The target was ferritin: MLSQKLLDALNDQFNYELLSAHYYIAMAAYCADQDLDGFANFFMVQAEEERFHAMKFYNYINEVDGRANLEGISTPKNDFESITDVFQNALSHENSVTKRIYNLMDIAQDEREHATISFLRWFVDEQIEEEASMKTIIKKLERLGNDNHGLFVLDQELGQRVFTPPTN

The starting design was a 67-residue minibinder: DDDDDTSAALAALFERFSAELQAFYEAFANNDDFYYGGDGEAGRELLRAFWEAWDAFFAEFRRIRRR

Predicted complex (target, then binder):
Amino acid sequence: MLSQKLLDALNDQFNYELLSAHYYIAMAAYCADQDLDGFANFFMVQAEEERFHAMKFYNYINEVDGRANLEGISTPKNDFESITDVFQNALSHENSVTKRIYNLMDIAQDEREHATISFLRWFVDEQIEEEASMKTIIKKLERLGNDNHGLFVLDQELGQRVFTPPTN
Amino acid sequence: DDDDDTSAALAALFERFSAELQAFYEAFANNDDFYYGGDGEAGRELLRAFWEAWDAFFAEFRRIRRR
Repeated sequence: MLSQKLLDALNDQFNYELLSAHYYIAMAAYCADQDLDGFANFFMVQAEEERFHAMKFYNYINEVDGRANLEGISTPKNDFESITDVFQNALSHENSVTKRIYNLMDIAQDEREHATISFLRWFVDEQIEEEASMKTIIKKLERLGNDNHGLFVLDQELGQRVFTPPTN
Repeated sequence: DDDDDTSAALAALFERFSAELQAFYEAFANNDDFYYGGDGEAGRELLRAFWEAWDAFFAEFRRIRRR
């Protein structure tokens, strides 16, 4: 049986992953409004991944005989200064998620909770990829500057992203 | 032209889903079976519908984009 401290932290992260999905939907909506449908696709795939992350936490809480609570979600940021600003906000959000995952890992390690440590390793690895992906796109956008042709090419590239549900 | 139709369709989709999610969060807040530890059928059905709404939303986004 998990400690109440660890169960509460897991439930908080369950709701934070849903909040992440809402953030990325708002970013997708901004990109679609800017007629950047490839960027909209990129963020919509990200939103679908975050919904999947929330489901992983929900299922794990149930598997360890905890009780997940679905909580209200605050309104995400909906207005941005530019597509670069969107990605800077996305990276900042992923940094916050990473810090939260590491805090969960610290709690689990302090309690020697091996099942939760094993569960969280998937997210530790995932966060490395998520931050790297955002950083790479930011660097591409910075190199483009005001190059509209380059932006169109990047938009087409990001439009090829597809959601692939992970297999355990 | 197709881009304009796609943008309008996506805007409508996002607006409808936002309203749908708000309704779900209100329903969850008023469902004692879900929030106060009940294992009742109403709470499980509400959660199933919640996940199905997410699936439908993602599927519709993909359908609109491929037009």

All structures and binding effects described here were computed, and none was measured.

## Design 1

The first edits were L10→I + Y25→E + D55→E. Binder L10 lay against target A32, and D55 formed a salt bridge with target R51. Y25 hydrogen-bonded to target H22 and touched target L70, G72 and I73.

Compared with the starting baseline, this binder showed a predicted loss of affinity. E25 retained only target G72, while E55 kept the salt bridge but sat near target E48. Lost ring packing and repulsion between like charges were both plausible causes.

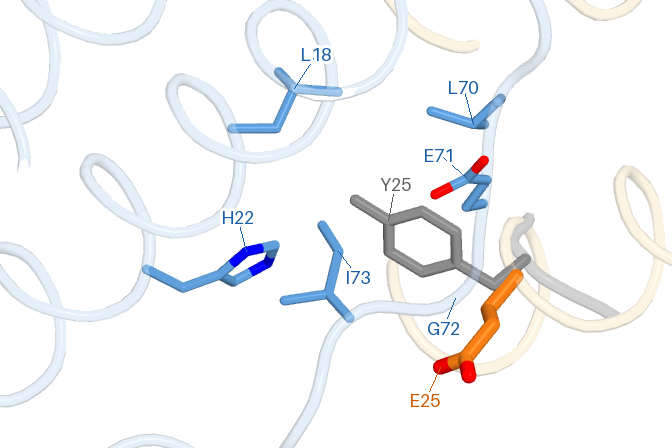
Y25→E near target H22, L70, G72 and I73, with the old side chain gray, the new one orange and target residues blue. Throughout, dashed lines are the polar contacts of just the one model drawn; the discussion ignores those that don't recur across predictions.

## Design 2

Next came F14→Y + D39→N + W54→A + F61→H. Binder F14 covered target I25, A28, A29 and M44, and D39 grazed target R67. W54 lay across target A21, H22, I25 and R51, while F61 met target N41 and M44.

The computed verdict was greatly reduced binding. No reliable bound structure emerged. Removing the large indole may have left a cavity, but the edits could not be separated.

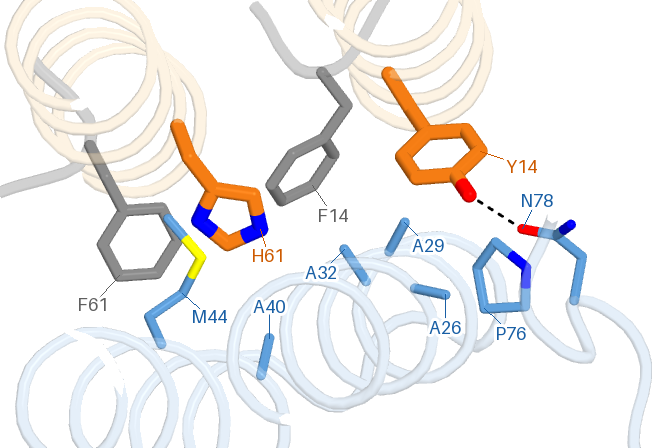
F14→Y and F61→H, shown with target A29, A32, A40 and M44.

## Design 3

In L21→M + Y36→Q + W51→F, binder L21 had touched target H22, Y36 had no consistent partner, and W51 had rested on target F14, L18, R51 and M55.

According to the structural model, these edits increased binding, and the design became the baseline. M21 kept target H22, Q36 remained free, and F51 kept the tryptophan's partners except target L18. The smaller ring may have fitted more easily, though the contacts did not explain the gain.

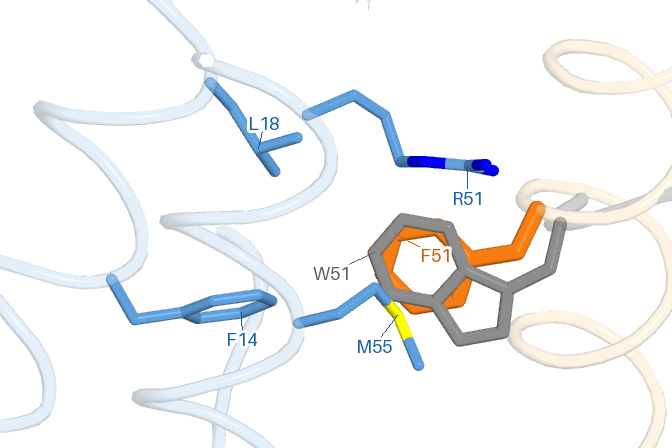
W51→F among target F14, L18, R51 and M55.

## Design 4

This design combined L10→I + Y25→S + G37→S + F57→V. Binder L10 and G37 only brushed ferritin, whereas Y25 engaged target H22, L70 and I73, and F57 covered target I25 and M44.

The combination yielded a much looser predicted binder. S25 and S37 hydrogen-bonded to the target backbone at I73 and A68 respectively, and V57 scarcely reached its partners. The new bonds apparently could not repay the lost aromatic contacts.

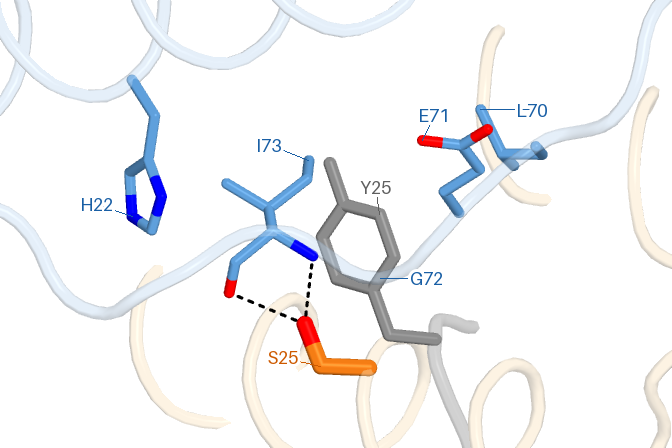
Y25→S beside target H22, L70 and I73.

## Design 5

Y25→F + F28→I + Y35→V altered the first helix. Binder Y25 hydrogen-bonded to target H22, F28 leaned on target L70, and Y35 hydrogen-bonded to that leucine's backbone.

The prediction marked this set as strongly affinity-reducing. F25 lay along target residues 70 to 73 without H22, I28 kept target L70, and V35 had no lasting contact. Losing the tyrosine hydroxyls was a likely cost.

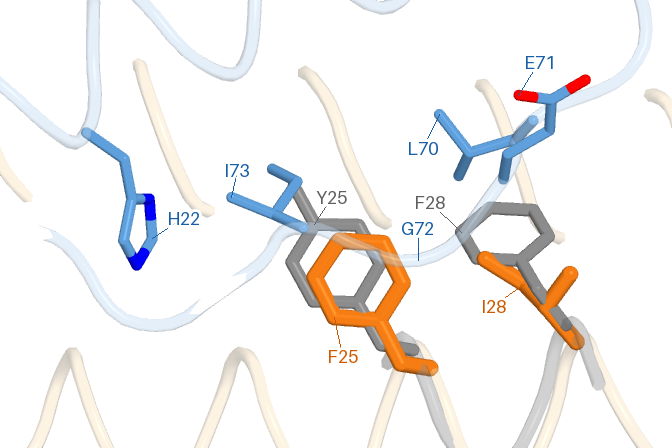
Y25→F and F28→I, with target H22 and L70 through I73.

## Design 6

A27→H changed a position in the binder's first helix that had no persistent contact with ferritin.

Relative to the baseline, the binder gained predicted affinity, and the edit was carried forward. H27 also stayed clear of the target. Elsewhere, binder Q36 and G38 gained backbone hydrogen bonds with target R67, and F51 reached target Y58, suggesting an indirect effect.

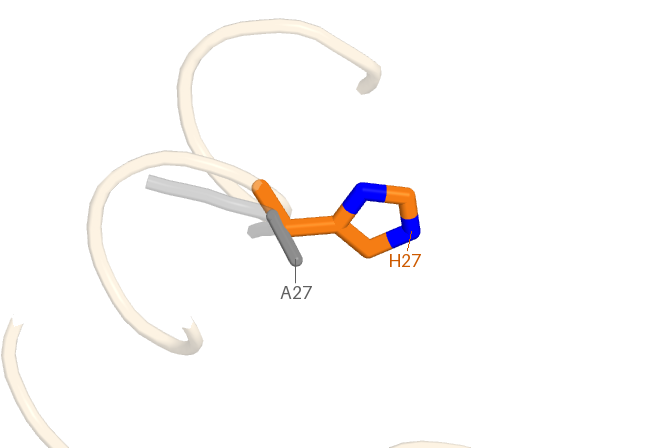
A27→H, with no target residue near enough to draw.

## Design 7

The edits were F28→R + F50→I + W54→H + R65→K. Binder F28 touched target L70, F50 spanned target L18 and L70, W54 covered the patch around target I25, and R65 paired with target D37.

The modelled verdict was much weaker binding, and the binder could not be placed with confidence. Putting polar side chains against largely nonpolar surface may have contributed.

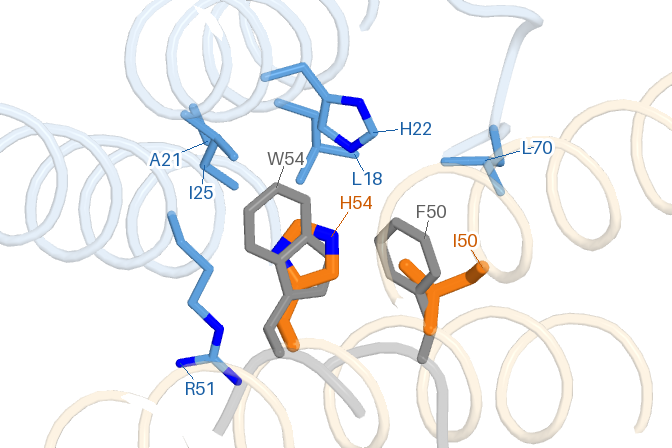
W54→H and F50→I near target L18, A21, H22, I25, R51 and L70.

## Design 8

Y25→F, now alone, removed just the hydroxyl from the binder ring that met target H22, L70 and I73.

In the model, this edit sharply decreased binding. F25 touched only target G72 and I73, and binder Q36 lost its backbone bond with target R67. The hydroxyl probably helped position the ring through its hydrogen bond to target H22. This edit could also have accounted for much of the loss in design 5.

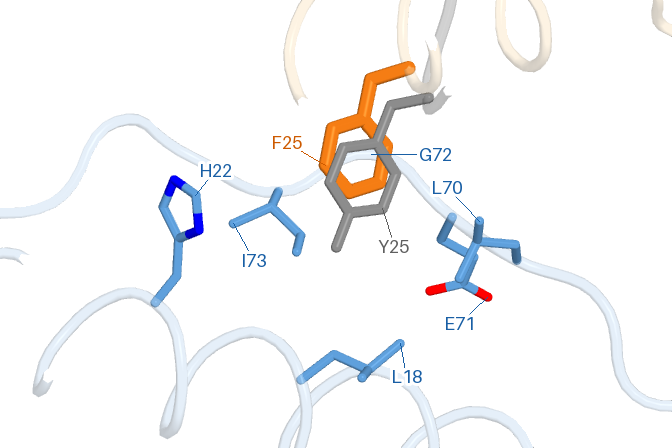
Y25→F beside target H22, L70, G72 and I73.

## Design 9

Y25→L + F51→Y + F58→M changed three binder aromatics. Y25 bonded to target H22; F51 sat among target F14, R51, M55 and Y58; and F58 lay over target M44, A47, E48 and R51.

Applied to the baseline, they gave a far looser predicted binder with no dependable bound arrangement. Leucine could not supply the tyrosine's hydrogen bond, and a hydroxyl at binder position 51 may have been costly to bury.

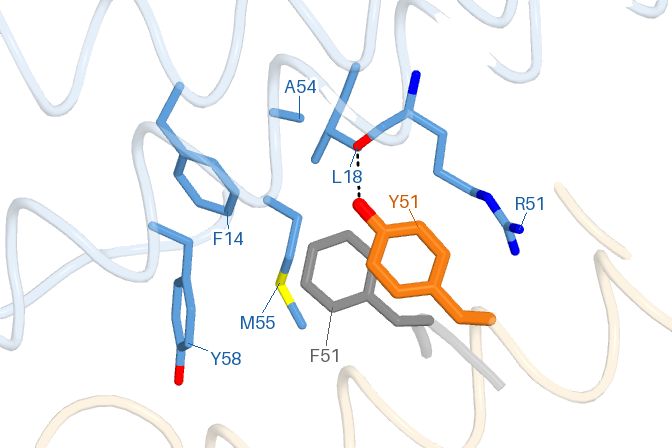
F51→Y among target F14, R51, M55 and Y58.

## Design 10

In F14→Y + L47→F + F51→V, binder F14 had covered target I25, A28, A29 and M44. L47 had touched target Y58 and L70, and F51 target F14, R51, M55 and Y58.

The set was computed to be strongly affinity-reducing. Y14 lost target I25 and A28, and V51 packed only against target M55. F47 spread onto target F14 and M55, but a ring one turn along the helix apparently could not offset the losses.

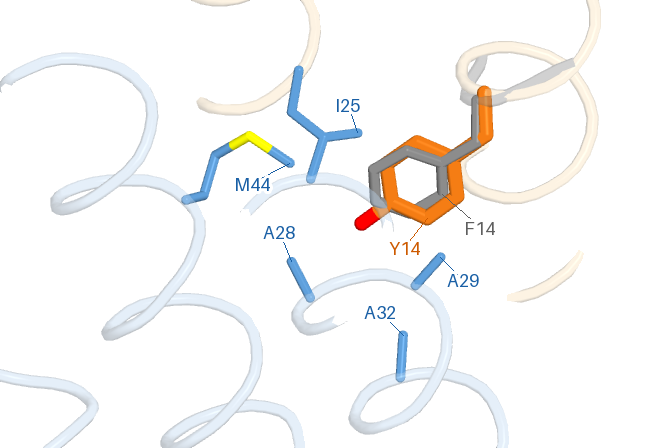
F14→Y near target I25, A28, A29 and M44.

## Design 11

Next was Y25→N + G37→Q + F58→Y + R65→Y. Binder Y25 engaged target H22, G37 skimmed target R67, F58 covered target M44, A47, E48 and R51, and R65 paired with target D37.

Against the baseline, predicted affinity fell steeply. N25 bonded to the backbone of target I73 instead of H22, binder Y58 missed target A47 and R51, and Y65 packed without a salt bridge. Binder F50 also lost target L18 and L70, suggesting a wider disturbance.

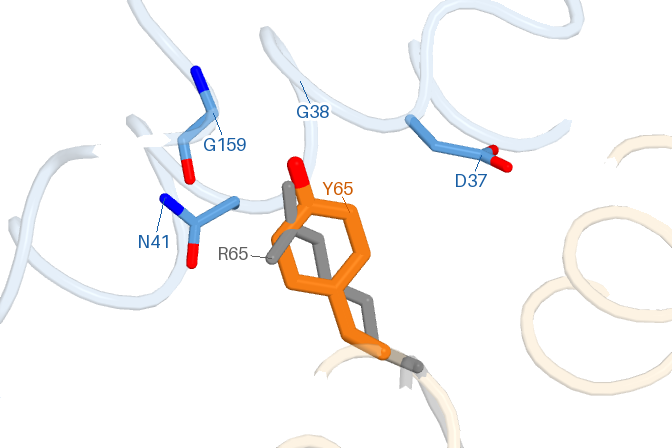
R65→Y with target D37, G38, N41 and G159.

## Design 12

This design carried F14→Y + Q36→M + D55→V + F58→M. Binder F14 and F58 shared target M44, Q36 met target R67 and N69, and D55 paired with target R51.

The predicted verdict was severely reduced binding, with a structure too uncertain to read. Valine could not form the salt bridge, and altered packing around target M44 may have added to the cost.

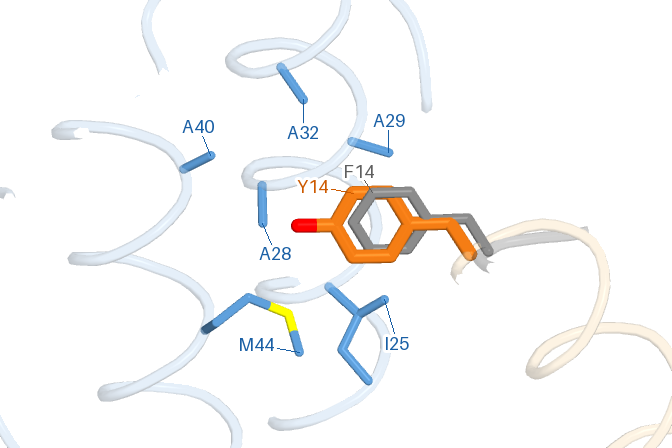
F14→Y alongside target I25, A28, A29, A32 and M44.

## Design 13

The edits were S7→H + D32→R + G37→S + L47→I. In the baseline, binder S7 and D32 had no stable partners, G37 grazed target R67, and L47 touched target Y58 and L70.

According to the model, binding increased, and this became the baseline. H7 hydrogen-bonded to target D35 and R32 formed a salt bridge with target E71, while S37 and I47 kept the earlier contacts. Complementing ferritin's acidic side chains was a likely benefit, although no edit was tested alone.

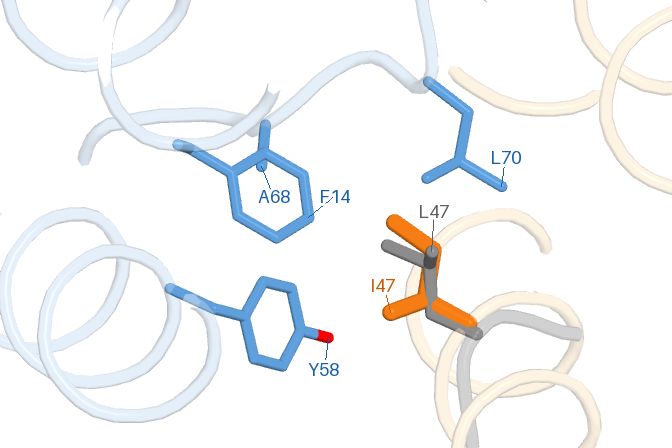
L47→I near target F14, Y58, A68 and L70.

## Design 14

R48→D + F50→L + F57→V altered the second helix. Binder R48 had no regular partner, F50 touched target L18 and L70, and F57 touched target I25 and M44.

These edits yielded a binder predicted to be about equivalent, so the baseline stood. D48 brushed target Y58, L50 kept target L18, and V57 kept target I25, suggesting that smaller hydrophobic residues could serve at 50 and 57. Binder Y25 also lost its bond to target H22 without a net penalty, a caution against explaining design 8 by that bond alone.

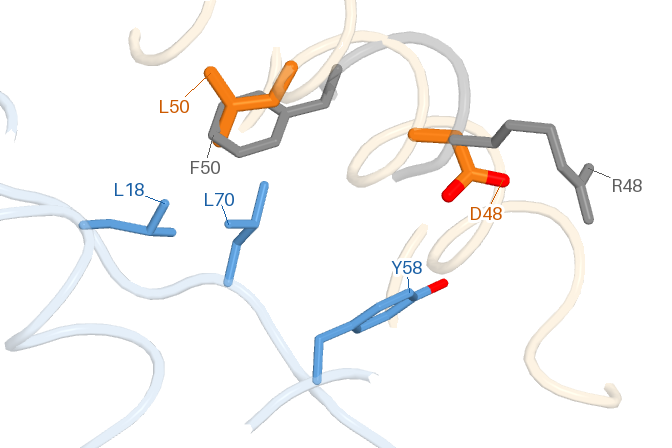
F50→L and R48→D with target L18, Y58 and L70.

## Design 15

F14→M + F51→M + F58→M + R62→M introduced four methionines. Binder F14 had met target I25, A29 and M44; F51, target F14, R51, M55 and Y58; and F58, target M44, A47, E48 and R51. R62 had paired with target E48.

The prediction classed the set as strongly affinity-reducing. M14 kept only target A29, M51 target R51 and M55, and M58 target M44, and the salt bridge vanished. Flexible chains seemed to cover these surfaces less well than broad rings.

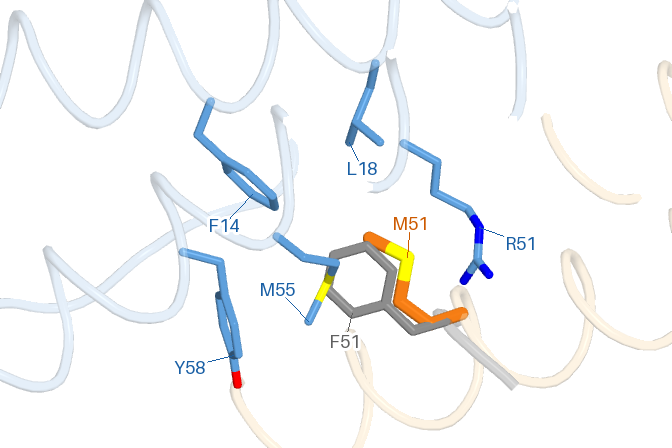
F51→M among target F14, R51, M55 and Y58.

## Design 16

G40→D changed a binder loop residue that lightly touched target R67.

Compared with the baseline, predicted affinity was essentially unchanged, and the edit was not kept. D40 rested against target R67, and binder Y35 gained a backbone bond with it. No salt bridge appeared, and the cost of drawing a charge out of water may have cancelled any benefit.

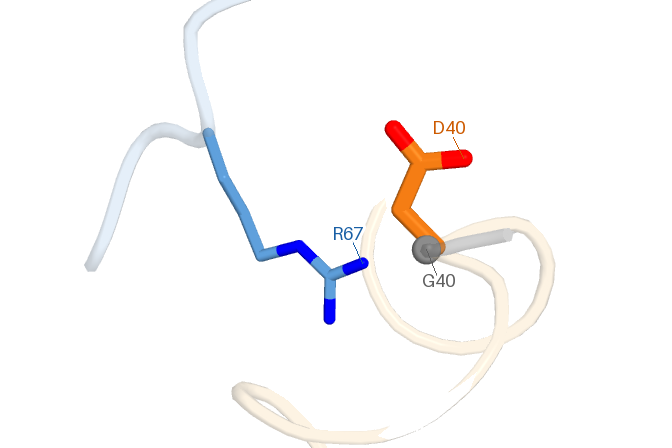
G40→D beside target R67.

## Design 17

G43→A added a methyl group in the binder's second helix, where glycine had no sustained target contact.

The computed verdict was roughly unchanged binding, and the baseline remained. A43 found no partner either. Alanine generally favors helices, but neither that nor new packing elsewhere on target A28 and I73 brought an evident advantage.

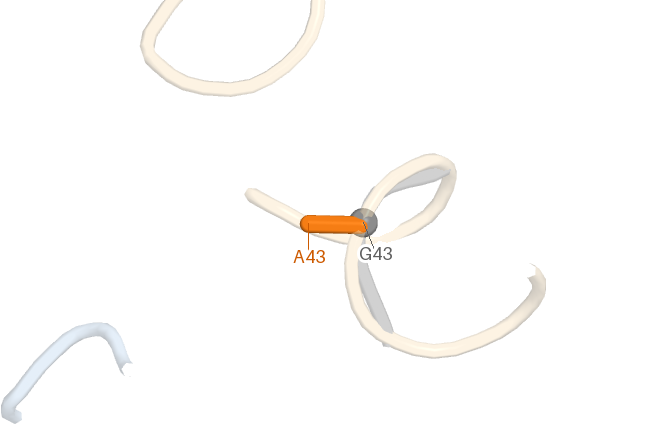
G43→A, with no target residue within drawing range.

## Design 18

F61→I replaced the binder ring lying against target N41 and M44.

In the structural model, this edit decreased binding. I61 kept target M44 but lost N41, and binder F51 lost its backbone bond with target R51. Hydrophobicity alone seemed insufficient, probably because the shorter, branched chain lacked the ring's reach.

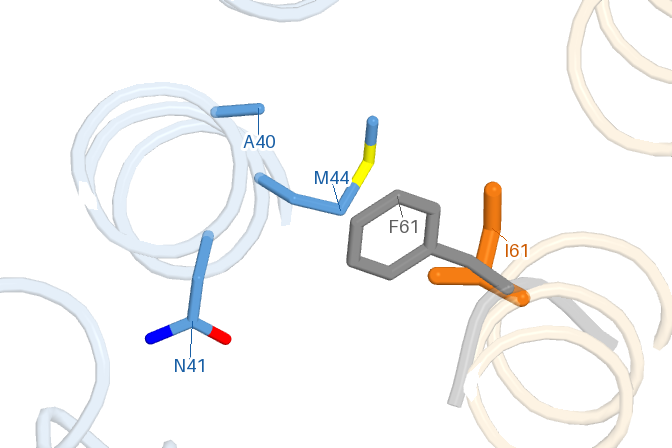
F61→I near target A40, N41 and M44.

## Design 19

In R32→K + S37→T + F58→L, binder R32 had paired with target E71, S37 had skimmed target R67, and F58 had covered target M44, A47, E48 and R51.

The edits yielded a much looser predicted binder. T37 gained a backbone bond with target R67, but K32 lost the salt bridge, L58 kept only target E48, and Y25 lost its bond to target H22. Preserving charge and hydrophobicity apparently did not make up for changing shape.

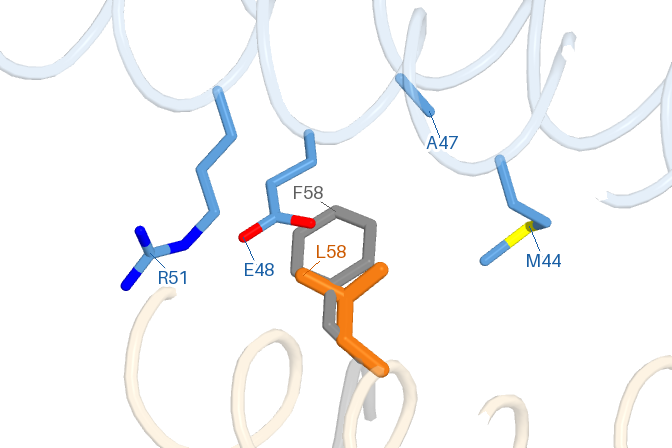
F58→L with target M44, A47, E48 and R51.

## What the predictions favored

The best overall was design 13, predicted to bind far better than the start. It carried S7→H + L21→M + A27→H + D32→R + Y36→Q + G37→S + L47→I + W51→F.

Its sequence was: DDDDDTHAALAALFERFSAEMQAFYEHFANNRDFYQSGDGEAGRELIRAFFEAWDAFFAEFRRIRRR

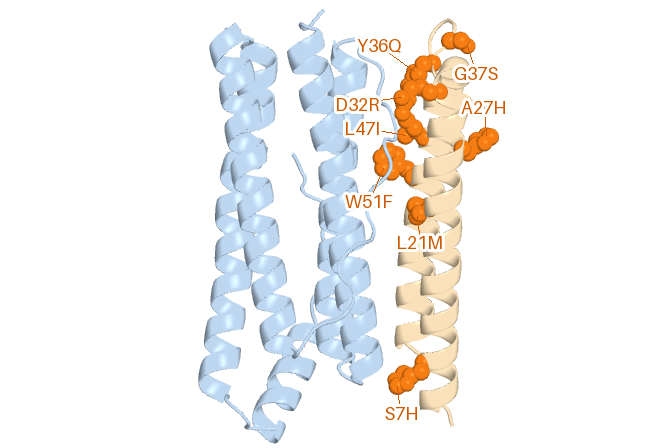
The final complex, with ferritin pale blue, the binder pale orange and side chains that differ from the start as orange spheres.

The predictions favored an aromatic face across both binder helices. Single edits gave the clearest evidence, supporting tyrosine at 25 against target H22 and phenylalanine at 61 against target N41 and M44. Combined edits suggested keeping binder F14 and W54 around target I25, F51 against target M55, and F58 across target M44 to R51. Smaller hydrophobic residues appeared tolerable at binder positions 50 and 57.

Around this face, the favored binder matched H7 with target D35, R32 with target E71, D55 with target R51 and R62 with target E48, while its loop made backbone hydrogen bonds with target R67. The predictions argued against removing the Y25 hydroxyl or trading the F61 ring for a shorter chain. Less directly, they discouraged replacing the other central rings with small, flexible or more polar side chains, or placing glutamate close to target E48.